The target is NADPH-flavin oxidoreductase from the Asgard group.

Target sequence: MITSRQSIRKFTSEPIPDSVIEDIVKIGISAPSGGNRQPWRIVIVTYNELRVKLADAAHNQNFIAVAPVVYIVCAVPEESAERYKERGRTLYALQDTAALTLNILYGAHLHGYGACWIGAFNEDAVSKTLNIPSNMRPVAMIPVGKIDGELPPRRPRKNASEIVVQERFE

Starting minibinder sequence: LNRKDIRMYAIYLVFKEGKFYYVAVLKIGKKIINVYYPKSSKKMKKVKRASRKGADFEELLDMILS

In silico complex, binder last:
Amino acid sequence: MITSRQSIRKFTSEPIPDSVIEDIVKIGISAPSGGNRQPWRIVIVTYNELRVKLADAAHNQNFIAVAPVVYIVCAVPEESAERYKERGRTLYALQDTAALTLNILYGAHLHGYGACWIGAFNEDAVSKTLNIPSNMRPVAMIPVGKIDGELPPRRPRKNASEIVVQERFE
Amino acid sequence: LNRKDIRMYAIYLVFKEGKFYYVAVLKIGKKIINVYYPKSSKKMKKVKRASRKGADFEELLDMILS
Repeated sequence: MITSRQSIRKFTSEPIPDSVIEDIVKIGISAPSGGNRQPWRIVIVTYNELRVKLADAAHNQNFIAVAPVVYIVCAVPEESAERYKERGRTLYALQDTAALTLNILYGAHLHGYGACWIGAFNEDAVSKTLNIPSNMRPVAMIPVGKIDGELPPRRPRKNASEIVVQERFE
Repeated sequence: LNRKDIRMYAIYLVFKEGKFYYVAVLKIGKKIINVYYPKSSKKMKKVKRASRKGADFEELLDMILS
């Protein structure tokens, strides 16, 4: 299950049931966070005009607008900083929202849908489009939809020997 | 306050503190505000159905303000 998930960038426009959209959120928020601070907000966008604007903000990646739902994960750095100060503000809030984002990807996969984690977008454009409060920042965009066509080949991973260091760096 | 002075820029769902809310982003004159509705709102259920049938922001706004 976990190792079978891959990024999907080709969707049908078939709607996703509301219960699935919400269950993906439930799976998402089961993610761990530093001190259980949960320094995140989840925006769920289904309206076509907004999905087009989000695709534009993501440097014209039009497959985003084809997907029937786009999740926007926002970090709330001050919610971590309340306990962890600068390390919470600058690191934990980003790590915590990344864990949430990954769980959303797995939630979509569990329900048989494709998803993609998009990090390349204009934050100001997304914030302006959704009128996101100034104490939050959008950190991930996740289009979710029914996979259109055959799965692409899985992309390779580095060998464990390239990335695993036993005990200490030499 | 005239209807023509009000525009809707966005409508989306947000999950906050264990609950889902609809958020309508409205421009009223020169001000832009977020208006929150519980997901259980009868009005928002109608708005969602109309949106799925292709209603534009002006149609959805009329439903919200009615």

Every structure and every effect on binding described here comes from computed models of the complex, not from measurement.

## Design 1

Problem: What happens when the starting binder takes the loop edit Asp56 to Pro?

Solution: The edit is predicted to be harmless, but brings no gain, so the starting design remains the current lead. Aspartate and proline both only graze the target's Tyr47, which suggests that the interface depends little on this side chain.

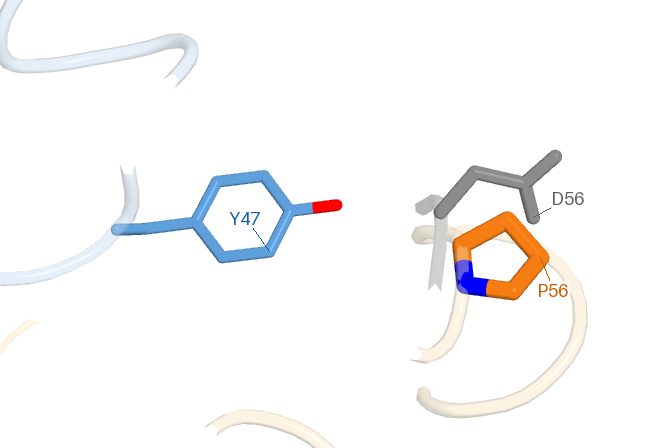
Asp56 to Pro beside target Tyr47, with the old side chain in gray, the new one in orange and the target residue in blue. Here and below, any dashes link polar atoms that lie close in one sampled model; some don't hold up in repeat predictions, and the text doesn't count them.

## Design 2

Problem: How does Phe57 to Ile, in the binder's second helix, fare?

Solution: It comes out far behind in the prediction and is dropped. Phe57 rests against the target's Tyr47, Glu49 and Leu50, whereas the isoleucine variant cannot be placed reliably on the target. Isoleucine is hydrophobic too, but its branched shape probably cannot cover this patch as a flat ring does.

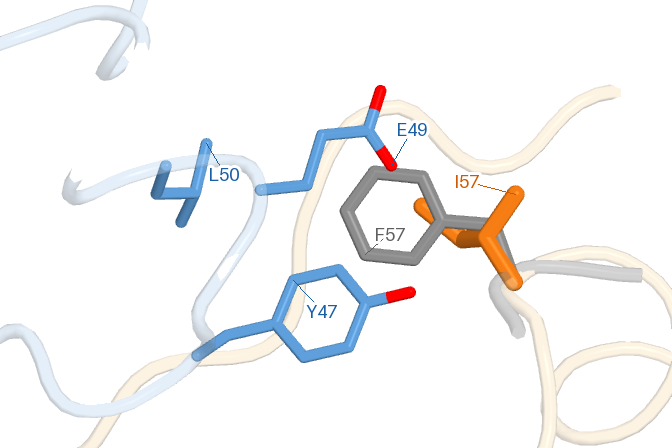
Phe57 to Ile, with target Tyr47, Glu49 and Leu50.

## Design 3

Problem: Does lengthening a binder loop side chain, Asp56 to Glu, matter?

Solution: Predicted binding is about the same, and the current lead stays. Aspartate only brushes the target's Tyr47, while glutamate brings its negative charge near the target's Glu49. Like charges repel, but any cost here appears small.

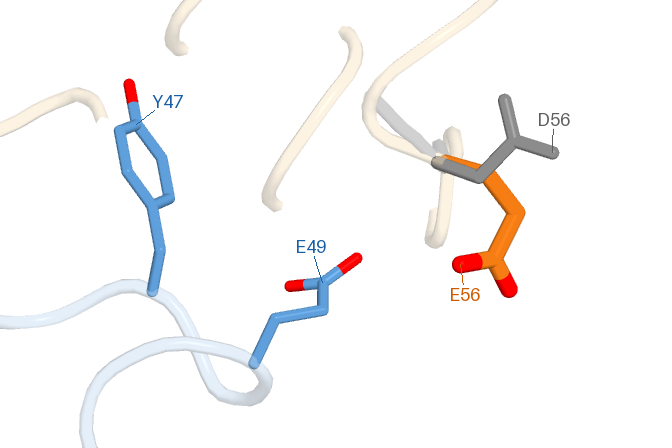
Asp56 to Glu, with target Tyr47 and Glu49.

## Design 4

Problem: What follows from pairing Phe20 to Ile, in the binder's second strand, with Phe57 to Leu, in its second helix?

Solution: The pair is expected to reduce affinity greatly, and neither edit is kept. Phe20 lies against the target's Glu22, Val25 and Ile44, and Phe57 against its Tyr47, Glu49 and Leu50. With both rings replaced, no dependable complex emerges. Smaller side chains may underfill these patches, though the two effects cannot be separated.

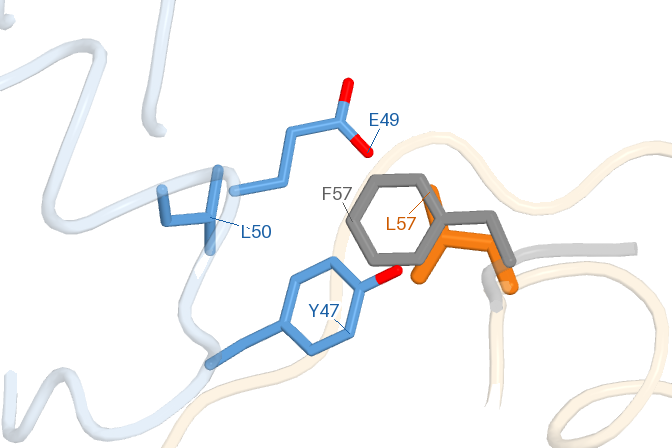
Phe57 to Leu, with target Tyr47, Glu49 and Leu50.

## Design 5

Problem: What is the effect of Lys16 to Ala, in the binder's first strand?

Solution: This is a better predicted binder and becomes the current lead. Both residues make only glancing contact with the target's Arg41, and elsewhere binder Lys39 stops packing against target Glu22. Removing a positive charge near arginine may ease repulsion, but the contacts alone do not explain the gain.

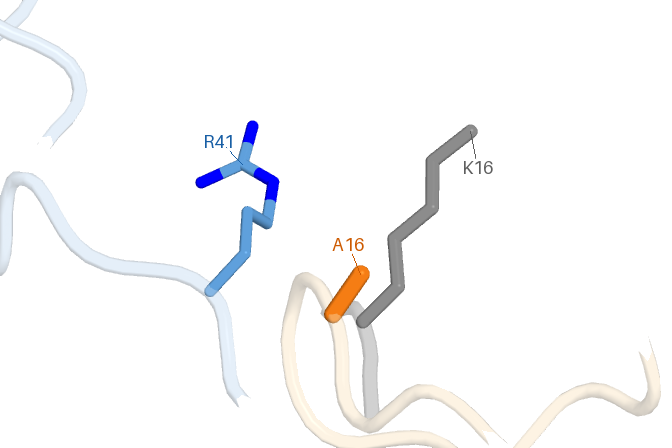
Lys16 to Ala, with target Arg41.

## Design 6

Problem: How does the binder respond to Ala16 to Thr in its first strand plus Phe20 to Arg in its second?

Solution: Together they are expected to hurt badly, so both are discarded. Ala16 only skims the target's Arg41, while Phe20 covers its Glu22, Val25 and Ile44; the variant has no trustworthy placement. A charged arginine plausibly suits that largely hydrophobic patch poorly, although threonine may share the blame.

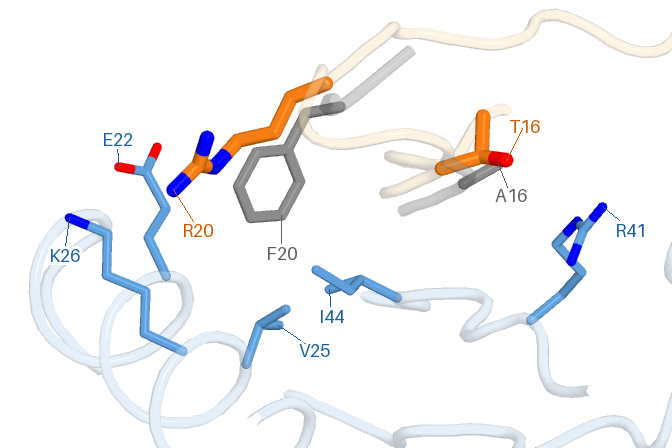
Phe20 to Arg and Ala16 to Thr, with target Glu22, Val25, Lys26, Arg41 and Ile44.

## Design 7

Problem: Where does Val14 to Leu, in the binder's first strand, leave the design?

Solution: It comes out ahead in the prediction and takes over as the current lead. Valine lightly touches the target's Ile42 and Val43, and leucine also reaches Arg41. The longer side chain may fill the space better, but these contacts are too faint to settle the reason.

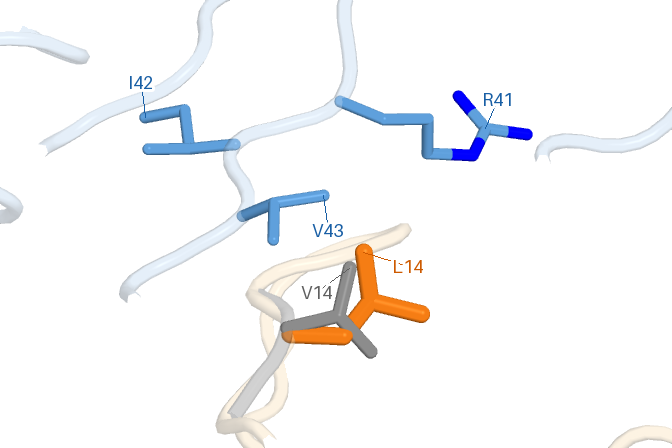
Val14 to Leu, with target Arg41, Ile42 and Val43.

## Design 8

Problem: What does Lys45 to Gln do in the binder's first helix?

Solution: Expected affinity is essentially unchanged, and the edit is not carried forward. Neither side chain keeps a consistent contact with the target, so the lost charge probably matters little to the interface.

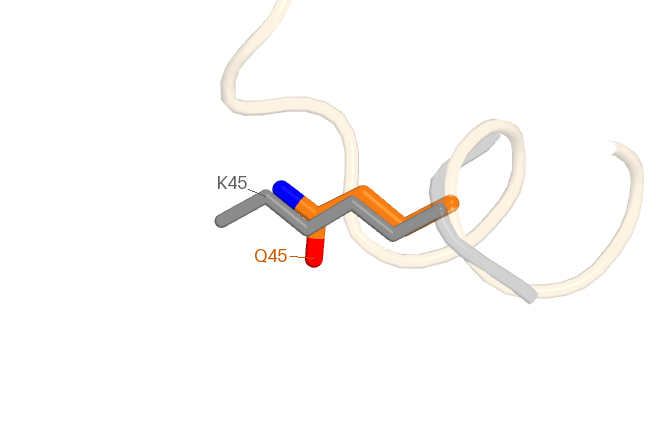
Lys45 to Gln, with no target residue near enough to draw.

## Design 9

Problem: What comes of Val25 to Trp, in the binder's second strand?

Solution: The result is a far poorer predicted binder, and valine stays. Binder Val25 sits against the target's Asn131, but with tryptophan the arrangement of the two proteins becomes uncertain. The likely reading is that a space suited to valine cannot hold a bulky double ring.

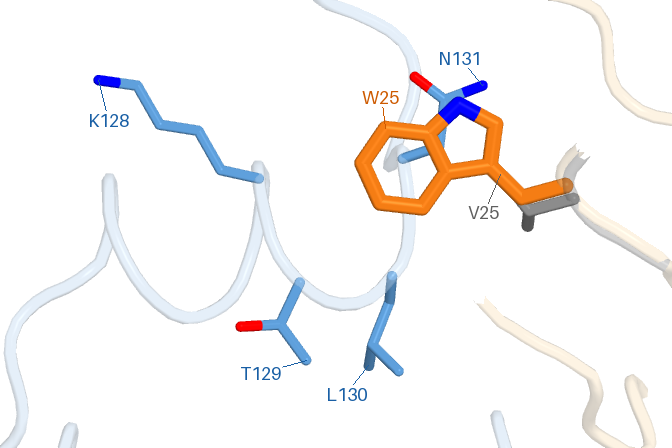
Binder Val25 to Trp, with target Lys128, Thr129, Leu130 and Asn131.

## Design 10

Problem: How does Asn34 to Leu, in the binder's third strand, compare with the current lead?

Solution: It is predicted to be very harmful and is set aside. Asn34 nestles against the target's Asn131 and hydrogen bonds to both its backbone and its side chain. The leucine variant yields no reliable complex. Leucine is similar in size but lacks the amide, so losing those bonds is the probable cause.

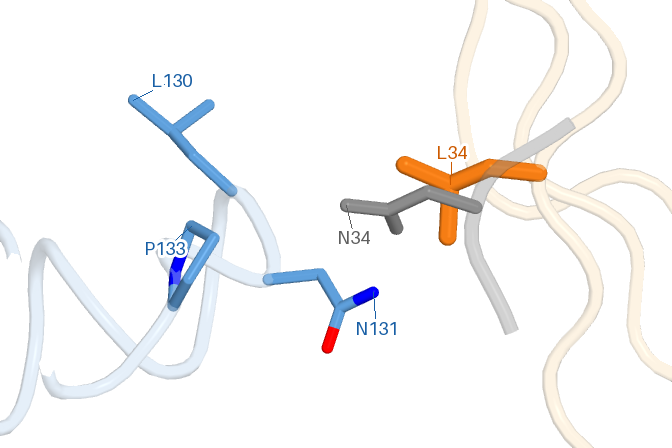
Asn34 to Leu, with target Leu130, Asn131 and Pro133.

## Design 11

Problem: What happens when Tyr9 to Leu, in the binder's first strand, accompanies the loop edit Asp56 to Pro?

Solution: The combination is expected to enhance affinity, and both edits enter the current lead. Before and after, position 9 only grazes the target's Leu50, and position 56 its Tyr47. The new contacts lie elsewhere: binder Arg52 hydrogen bonds to the backbone of target Ile16 and leans on target Thr46, while the backbone of binder Phe57 bonds to target Tyr47. The binder may therefore seat itself more closely. Proline alone makes no difference in design 1, but Leu9 is never tried alone, so the credit belongs to the pair.

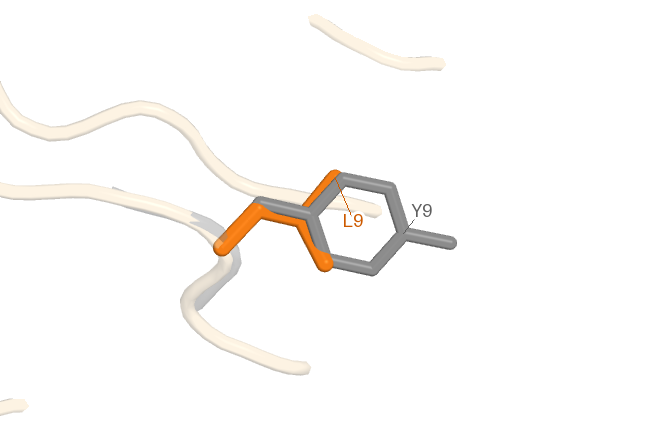
Tyr9 to Leu, with no target residue close enough to show.

## Design 12

Problem: Does Ile33 to Val, in the binder's third strand, change anything?

Solution: The two designs come out about level in the prediction, so isoleucine is retained. Either residue makes only marginal contact with the target's Asn131, suggesting that the extra methyl group adds little.

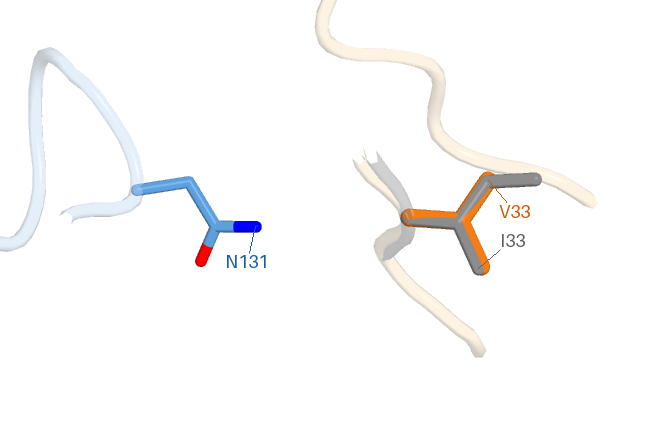
Ile33 to Val, with target Asn131.

## Design 13

Problem: How does Lys48 to Tyr, in the binder's first helix, turn out?

Solution: The edit is predicted to be helpful, making this the current lead. Lysine forms a salt bridge with the target's Asp18, which tyrosine trades for light contact with Asp18 and Thr46. Exposed salt bridges often contribute little because water competes for the charges. That could make the loss cheap, but the new contacts do not clearly account for the gain.

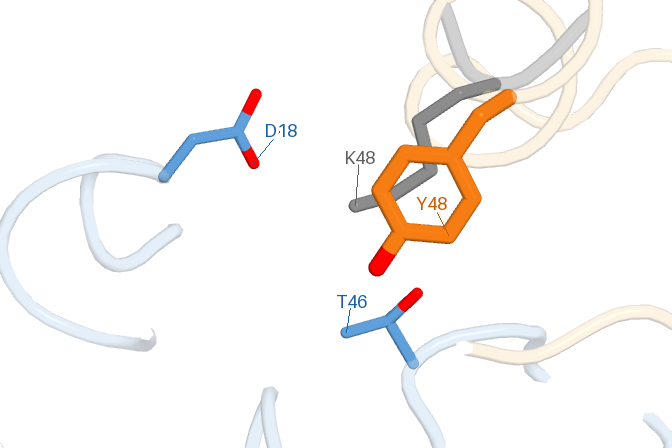
Lys48 to Tyr, with target Asp18 and Thr46.

## Design 14

Problem: What results from Asn34 to His, in the binder's third strand, together with Tyr48 to Thr, in its first helix?

Solution: This design falls far behind in the prediction, and neither edit survives. Asn34 hydrogen bonds to the target's Asn131, and Tyr48 brushes its Asp18 and Thr46; once both are replaced, the binder's position is in doubt. Histidine may fail to match the amide's bonding geometry, consistent with design 10, but the threonine could also contribute.

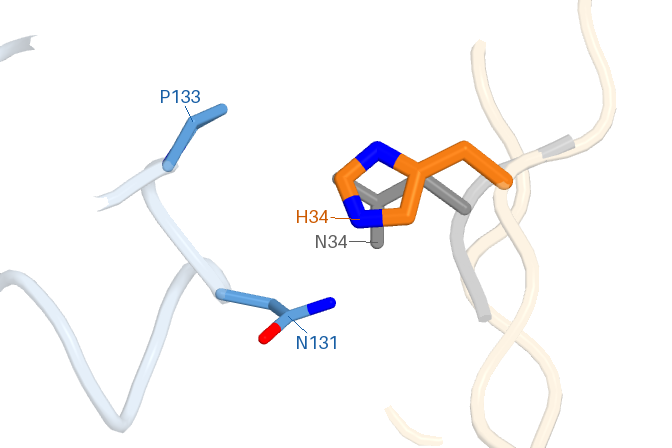
Asn34 to His, with target Asn131 and Pro133.

## Design 15

Problem: What is the outcome of Phe20 to Gly, in the binder's second strand?

Solution: It is expected to reduce affinity sharply and is rejected. Glycine keeps none of the ring's contacts with the target's Glu22, Val25 and Ile44. Binder Ile11 also loses its packing against target Tyr47, as does binder Phe15 against target Ile29. This lone edit suggests that Phe20 helps seat the wider interface, though glycine may also loosen the strand.

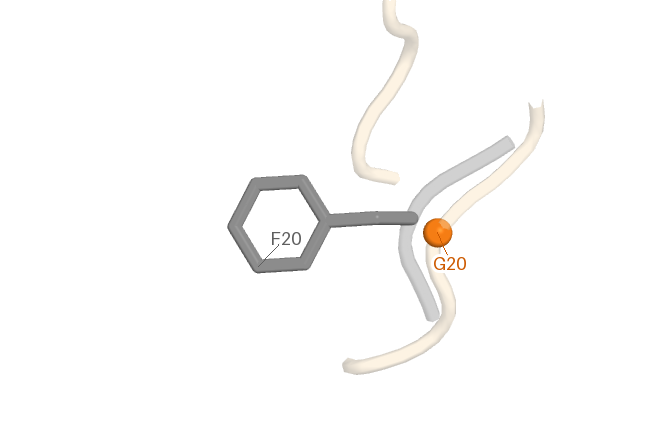
Phe20 to Gly, with the old binder laid onto the new pose and no target residue near enough to draw.

## Design 16

Problem: How does the binder fare with Ile11 to Gln in its first strand?

Solution: It becomes a much poorer predicted binder, so the current lead stands. Ile11 presses against the target's Tyr47, whereas the glutamine variant finds no convincing fit. A polar amide is probably a poor substitute for a hydrophobic side chain beside that ring.

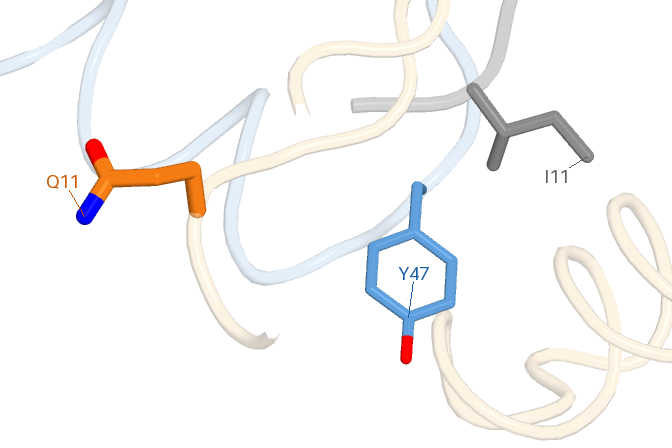
Ile11 to Gln beside target Tyr47, with the variant laid onto the earlier design's pose.

## What the predictions favor

The best overall is design 13, which carries Tyr9 to Leu, Val14 to Leu, Lys16 to Ala, Lys48 to Tyr and Asp56 to Pro. It is a far better predicted binder than the start, and its interface is modelled with confidence.

Final sequence: LNRKDIRMLAIYLLFAEGKFYYVAVLKIGKKIINVYYPKSSKKMKKVYRASRKGAPFEELLDMILS

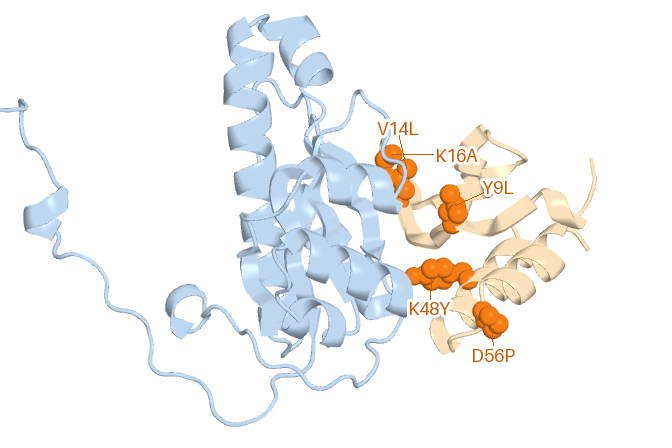
The whole final complex, with the target in pale blue, the binder in pale orange and side chains that differ from the start as orange spheres.

The predictions favor a binder that pairs a strand with the target's, through backbone hydrogen bonds from binder Leu13 and Phe15 to target Ile44 and Ile42. Hydrophobic side chains surround this pairing: binder Tyr12 meets target Val43, Val45 and Leu130, while binder Phe15 meets target Val25 and Ile29.

Among the binder positions edited, they favor phenylalanine at 20 for the patch around target Val25 and Ile44, and isoleucine at 11 and phenylalanine at 57 for target Tyr47. Target Asn131 is best served by a compact valine at 25 and a hydrogen-bonding asparagine at 34. At the margins, the models prefer leucine at 14, alanine at 16, tyrosine at 48 and Leu9 with Pro56, and are indifferent to the edits tried at 33 and 45.

The changes to avoid in the binder, by these predictions, are removing the rings at 20 or 57, making 11 polar, adding a bulky ring at 25 and giving up the amide at 34.